Interviewer: What is the target, and where does the binder sit?

Designer: It is the endoribonuclease YbeY from Brevibacillus brevis. A 90-residue helical minibinder lies across a site made of helices, strands and loops. Nothing here is measured: the structures and all effects on binding are computed predictions.

Interviewer: The target sequence is: MLSVEILHEEIEPIDENLQNLLVRCLEAAAKLEEVQGEVVVTLVNNERIHELNRDYRGVDRPTDVLSFAMNEPGEGEMEIFIDEDEASEFPNMLGDIIISVPKAHEQAEDYGHSFERELGFLTVHGFLHLLGYDHGTPEEEKEMFSRQEKVLEEIGLTR

The starting binder is: SFKILTLEEYAREAEELAKEVEEEAKEQEKNPDPKAVWKLFQKVAKLFRNFQNQLGQLLKEYDREDVKKVYEELRNLYYEVRELMIEVAR

Co-folded model of the target and the binder:
């Protein structure tokens, strides 16, 4: 079970059907990864994500997605499983995913994908980063991409 | 080093961090410094993560409503500091 909070900062809220789509993406990803908890998705514009990227990552340019994980890389890989009632009452905080909606629109157009698919892809991508996946090696890239595509296929967001 | 805290120790540390977050929010209004907020976020995240890792044991040792109270304090603190992080970035 995954608890999802969707927030908007300095941007018009996305359509409710689209918010529900992102929740479905995250629920599918959480099921695939066998994790439970709470995740916060914050939708922003390019200016906002640029400021966050600069101030917290030291990269002075816009990006499409940022993740702020509760677990530091290589730390705390064991999760304490509790029963379903306890998990729903005490969701494990997994972290934050920040997505630029305008950047997602631009990338959907550039790649020839629907906006829905691109936003779903970035959301799942950010979620896998919260869990400690990375793409620093070709093997890691392939594994991460494969998991992302499996989630998107399951919910019908194909190329 | 890994530490096992009592529920009372978690509550005390959460209260101390809440005071730090309140003081930092006031300071950030005067002199924005995202690095200070990032450090504070890491402190809050570490305490909450440690609490979550012990949640099963705490629920065996303490009353469920007492554990829930500390959980909610830590969760609220996490949201407060993340909001501060977002607000301070310029």
């Amino acid at each position: 079970m995954l608890s999802v909070e969707i927030l908007h900062e300095e941007i018009e809220p996305i359509d409710e059907n689209l918010q529900n789509l992102l929740v479905r993406c995250l629920e599918a990803a959480a099921k695939l990864e066998e994790v439970q908890g709470e995740v916060v998705v914050t939708l922003v514009n390019n200016e906002r994500i640029h400021e966050l990227n600069r101030d917290y990552r030291g990269v002075d340019r816009p990006t499409d997605v940022l993740s702020f994980a509760m677990n530091e890389p290589g730390e705390g890989e064991m999760e304490i499983f509790i029963d379903e009632d306890e998990a729903s009452e005490f969701p494990n905080m997994l972290g934050d995913i920040i997505i630029s909606v305008p950047k997602a629109h631009e990338q959907a157009e550039d790649y020839g994908h629907s906006f829905e698919r691109e936003l779903g892809f970035l959301t799942v991508h950010g979620f896998l980063h919260l869990l400690g996946y990375d793409h620093g090696t070709p093997e890691e890239e392939k594994e991460m991409f494969s998991r992302q595509e499996k989630v998107l296929e399951e919910i019908g967001l194909t190329r | 080093s890994f530490k096992i805290l009592t529920l009372e120790e978690y509550a005390r540390e959460a209260e101390e961090l809440a005071k730090e977050v309140e003081e930092e929010a006031k300071e950030q209004e005067k002199n924005p410094d995202p690095k200070a907020v990032w450090k504070l976020f890491q402190k809050v995240a570490k305490l909450f993560r440690n609490f979550q890792n012990q949640l099963g044991q705490l629920l065996k040792e303490y009353d469920r409503e007492d554990v829930k109270k500390v959980y909610e304090e830590l969760r609220n603190l996490y949201y407060e500091v993340r909001e501060l992080m977002i607000e301070v970035a310029r």

The first step is I86M, in helix 3. Binder Ile86 touches target Glu9, and its backbone hydrogen-bonds to target Arg48. Does the mutation improve affinity?

Designer: Yes, predicted affinity improves, so it is kept. Met86 retains the backbone bond and trades Glu9 for target Leu52, probably a better partner for a nonpolar side chain.

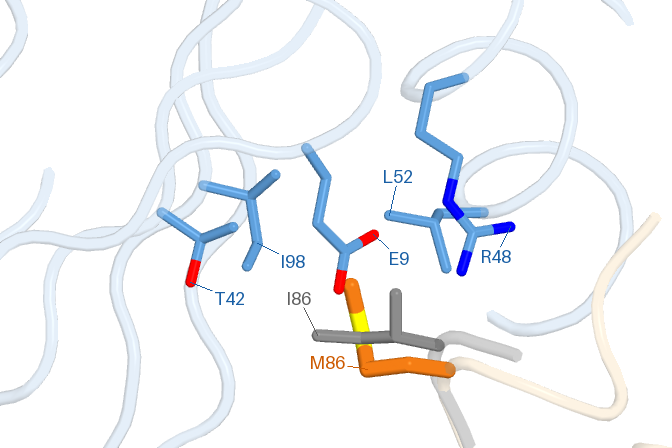
I86M near target Glu9, Arg48 and Leu52, with the old side chain gray, the new one orange and target residues blue. Here and below, any dashes link polar atoms that lie close in one sampled model; a bond that most other predictions lack is treated as absent in the text.

Interviewer: Assume V37I and A45S go into helix 2, where Val37 grazes target Tyr56 and Ala45 rests on target Met70. Is binding predicted to drop?

Designer: Yes, it is predicted to drop, and both are discarded. The contacts hardly change, so they don't explain the loss.

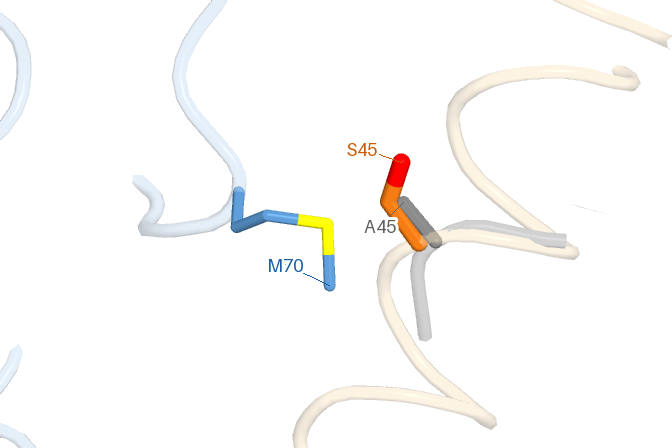
A45S beside target Met70.

Interviewer: Binder Phe2, in a loop, has no lasting target contact, and Asn53 in helix 2 brushes target Met78 and Glu79. F2A with N53K: good idea or bad?

Designer: Neither, really. Predicted binding holds steady, so the pair is left out. Lys53 forms a salt bridge with target Glu75, without a net benefit.

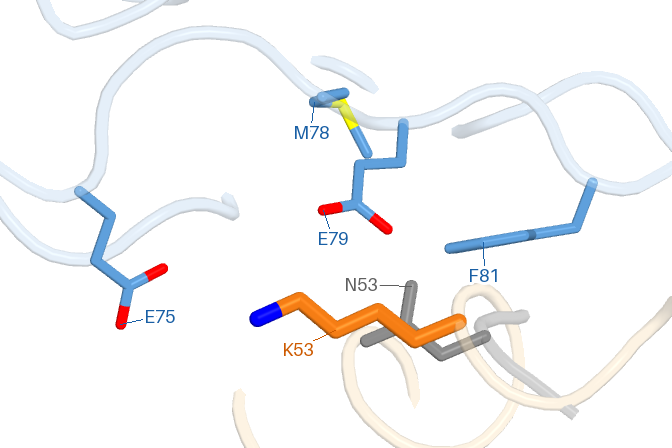
N53K near target Glu75, Met78 and Glu79.

Interviewer: Binder Lys35, in helix 2, makes no consistent target contact. How does K35E compare with the best design so far?

Designer: It is modelled to bind about equally and isn't kept. Glu35 also stays clear of the target, likely why reversing the charge matters little.

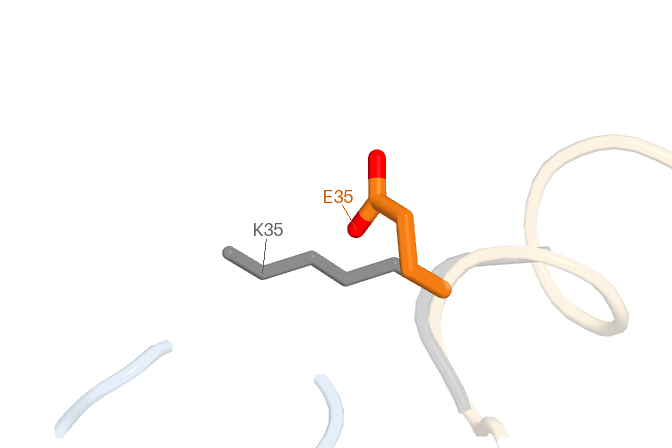
K35E, with no target residue close enough to draw.

Interviewer: Gln52 in helix 2 hydrogen-bonds to the target's Asn92 and Met93 backbone, while Arg75 in helix 3 pairs with target Glu38. Will Q52A with R75E bind worse?

Designer: Yes, far worse in the prediction, and both are rejected. Ala52 loses both hydrogen bonds, and binder Glu75 puts a negative charge beside Glu38. Either could be costly, and this step can't separate them.

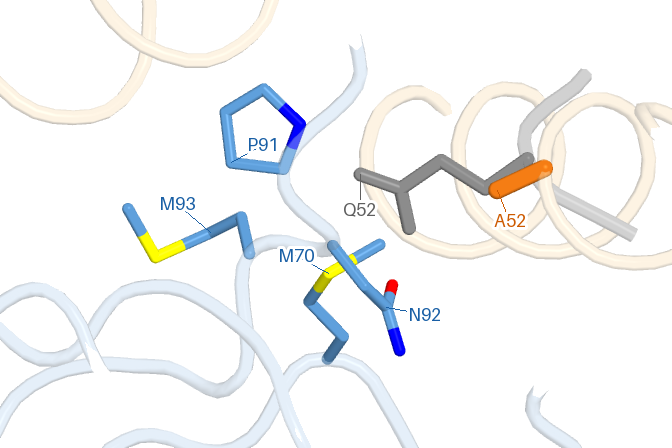
Q52A near target Asn92 and Met93.

Interviewer: Binder Ala45 touches target Met70. Tyr78 in helix 3 lies against the target's Met70 and Met93 and hydrogen-bonds to its Asp96. Does A45G with Y78D improve affinity?

Designer: No, predicted affinity drops, so neither stays. Both smaller residues only skim the target, and binder Gln52 loses its hydrogen bonds. Lost packing over the methionines is a plausible cause, though glycine may also loosen the helix.

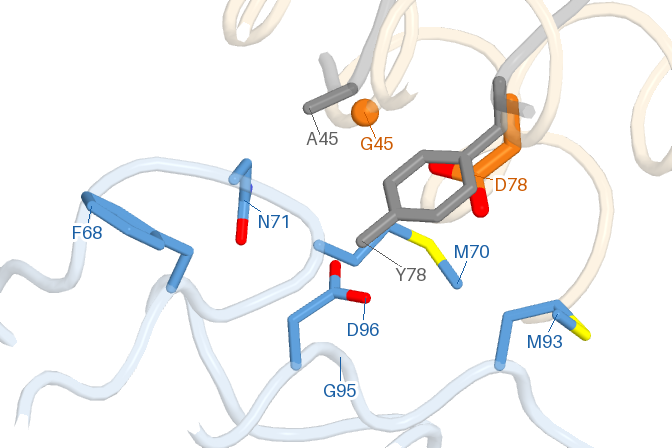
Y78D and A45G near target Met70, Met93 and Asp96.

Interviewer: Arg49 in helix 2 bonds to the target's Met70 backbone, touches its Asn71 and pairs with its Glu75. Ala89, in the binder's end loop, touches target Asp55 and Tyr56, with a backbone bond to target Arg48. Given R49S and A89S, is binding predicted to drop?

Designer: No, it is predicted to rise, and both join I86M in the best design so far. Ser49 gives up the arginine's bonds for a hydrogen bond to Asn71. Ser89 keeps alanine's contacts and adds hydrogen bonds to the target's Asp55 and Glu51 backbone. That small hydroxyl may explain the gain, but neither mutation appears alone.

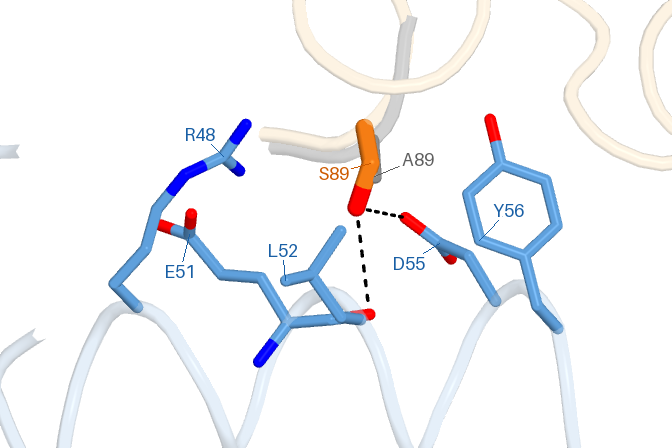
A89S among target Arg48, Glu51, Asp55 and Tyr56.

Interviewer: Binder Asn53 grazes target Met78. Arg82 in helix 3 hydrogen-bonds to target Thr42 and forms a salt bridge with target Asp96. N53Y with R82Y: good idea or bad?

Designer: Bad by the prediction: binding drops, and both are set aside. Tyr53 meets target Glu79, while Tyr82 keeps the Thr42 bond and still touches Asp96. The missing salt bridge may outweigh the added packing.

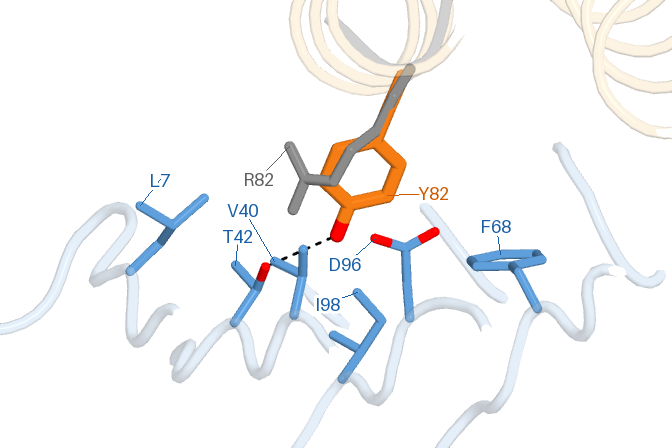
R82Y near target Thr42 and Asp96.

Interviewer: Lys68 in helix 3 pairs with target Glu89 and leans on target Phe90, and binder Ser89 has those new hydrogen bonds. Describe how K68M with S89V compares with the best design so far.

Designer: It is expected to bind more weakly, so it isn't adopted. Both new residues sit against the target, but Met68 lacks the salt bridge and Val89 lacks the bonds to target Glu51 and Asp55. Either polar loss could be responsible.

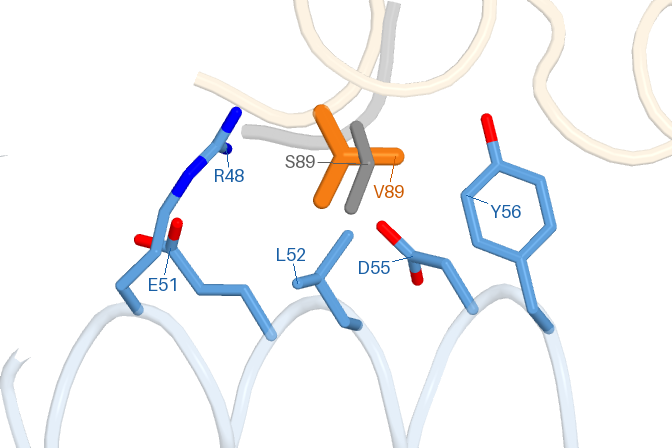
S89V among target Glu51, Leu52, Asp55 and Tyr56.

Interviewer: Tyr71 in helix 3 covers target Phe90 and Pro91, bonding to the proline's backbone, and binder Met86 touches target Leu52. Is Y71K with M86F going to bind worse?

Designer: No, about equally as modelled, and neither is retained. Lys71 keeps the backbone bond and pairs with target Glu38, while Phe86 also reaches target Ile98. Binder Gln52 and Tyr79 lose some hydrogen bonding, perhaps offsetting those gains.

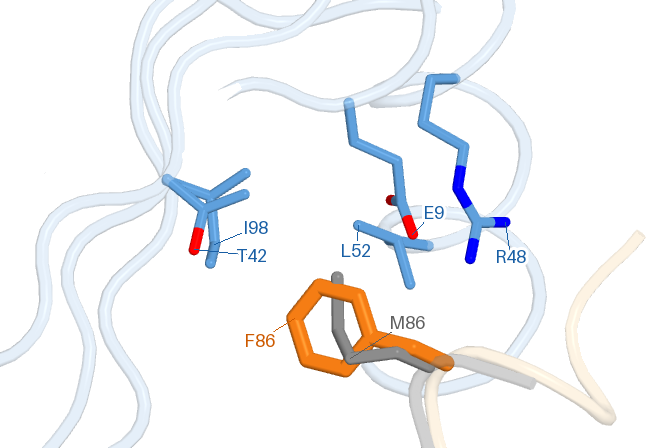
M86F near target Arg48, Leu52 and Ile98.

Interviewer: Binder Asn53 still just brushes target Met78. Does N53K alone improve affinity?

Designer: No, predicted affinity is steady, so asparagine stays. The salt bridge to target Glu75 appears again, but may barely repay the cost of drawing the charges away from water.

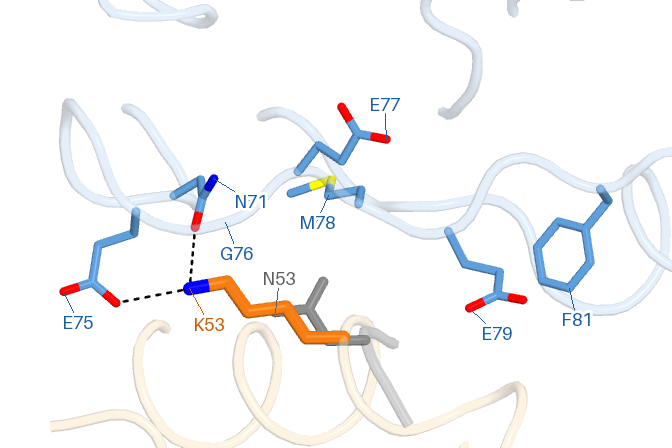
N53K near target Asn71, Glu75 and Met78.

Interviewer: Val88 in helix 3 grazes target Tyr56, and binder Ser89 bonds to target Arg48, Glu51 and Asp55. Suppose V88L and S89D are introduced. Is binding predicted to drop?

Designer: Yes, it is predicted to drop sharply, and both are rejected. Leu88 makes only glancing contact. Asp89 loses serine's bonds and sits near the equally negative Asp55, so repulsion is a likely contributor.

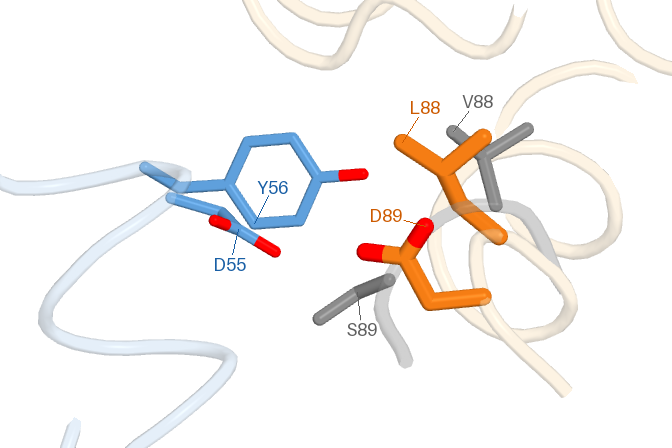
S89D and V88L near target Asp55 and Tyr56, with the old binder overlaid on the new pose.

Interviewer: Binder Phe2 has no stable target contact, and Gln42 in helix 2 scarcely reaches target Glu72. F2G with Q42F: good or bad for binding?

Designer: Bad, since computed binding drops, and neither is kept. Phe42 settles against Glu72 and Gly2 stays off the interface. The contacts offer no clear explanation.

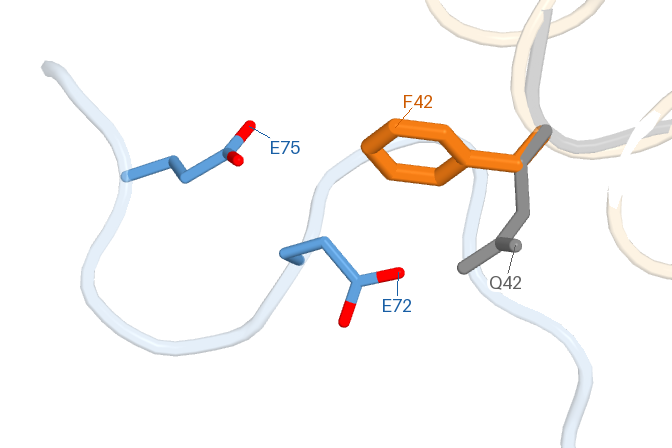
Q42F near target Glu72 and Glu75.

Interviewer: Binder Lys68 pairs with target Glu89, and binder Tyr71 bonds to the target's Pro91 backbone. How does K68F with Y71F compare with the best design so far?

Designer: It is predicted to bind about as well, so the design is unchanged. Both polar links vanish, but both rings lie against target Phe90. Packing may compensate here, which casts more suspicion on S89V in its earlier pairing with K68M.

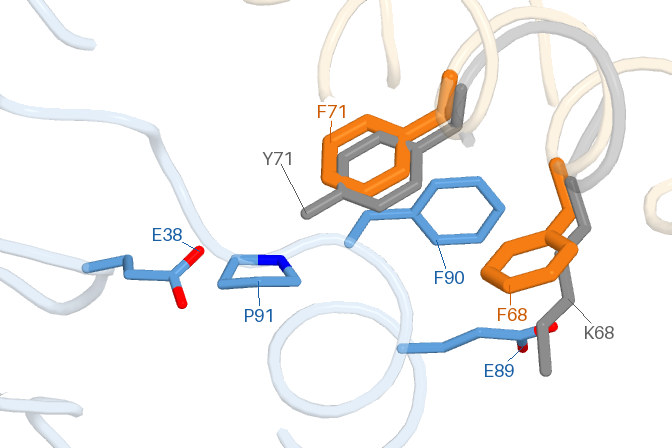
Y71F and K68F near target Glu89, Phe90 and Pro91.

Interviewer: With binder Phe2 off the interface, is F2Y going to bind worse?

Designer: No, predicted binding is about equal, and phenylalanine stays. Tyr2 finds no lasting partner either, presumably why little changes.

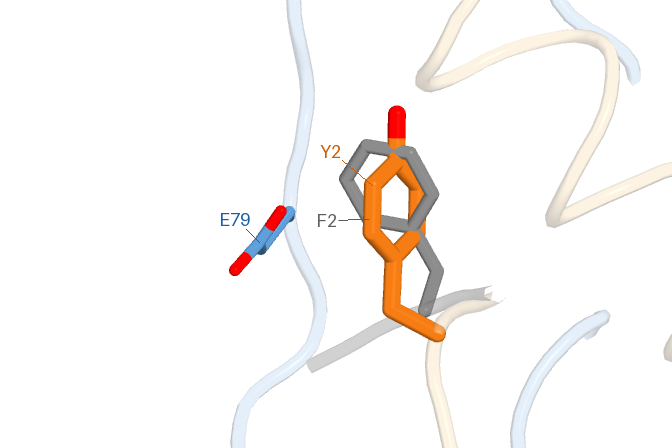
F2Y with target Glu79.

Interviewer: Binder Gln42 skims target Glu72, and binder Ser89 bonds to target Arg48, Glu51 and Asp55. Does Q42Y with S89D improve affinity?

Designer: No, predicted affinity falls steeply, and both are discarded. Tyr42 only brushes Glu72. Asp89 gains a salt bridge with Arg48, but loses serine's bonds and approaches the negative Glu51. Both steps containing S89D suffer large losses, suggesting that this acidic patch disfavors another acid.

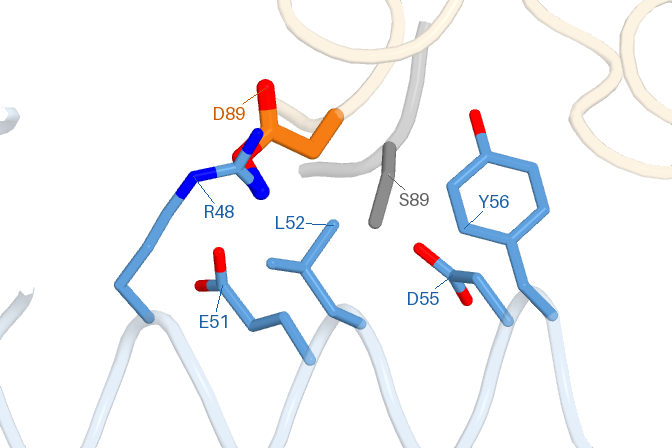
S89D among target Arg48, Glu51 and Asp55.

Interviewer: Which design is best overall?

Designer: The one carrying R49S, I86M and A89S. It is predicted to bind far better than the start, with a confidently modelled interface.

Its sequence is: SFKILTLEEYAREAEELAKEVEEEAKEQEKNPDPKAVWKLFQKVAKLFSNFQNQLGQLLKEYDREDVKKVYEELRNLYYEVRELMMEVSR

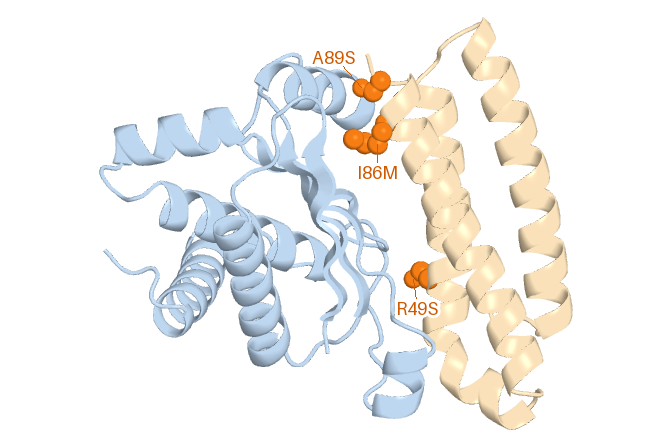
The final complex, with the target pale blue, the binder pale orange and the R49S, I86M and A89S side chains as orange spheres.

Interviewer: What does this target want from a binder?

Designer: The predictions favor large nonpolar side chains along helices 2 and 3. Binder Trp38 and Met85 cover target Tyr56 and Phe68, binder Phe48 and Tyr78 cover target Met70 and Met93, and binder Leu55, Leu59 and Tyr71 meet target Phe90. Most of these are never varied, so their role is inferred from the structure.

Around that packing, they favor binder Gln52 for hydrogen bonding, and binder Arg75 and Arg82 opposite target Glu38 and Asp96. Methionine at binder position 86 is the one isolated gain, while small serines at 49 and 89 help as a pair. Binder positions 68 and 71 tolerate phenylalanines together, and a lysine at 53 adds no clear benefit.

They argue against acids at binder positions 75, 78 and especially 89, against shrinking Gln52 or Tyr78, and against removing Arg82's charge, though each warning rests on paired mutations.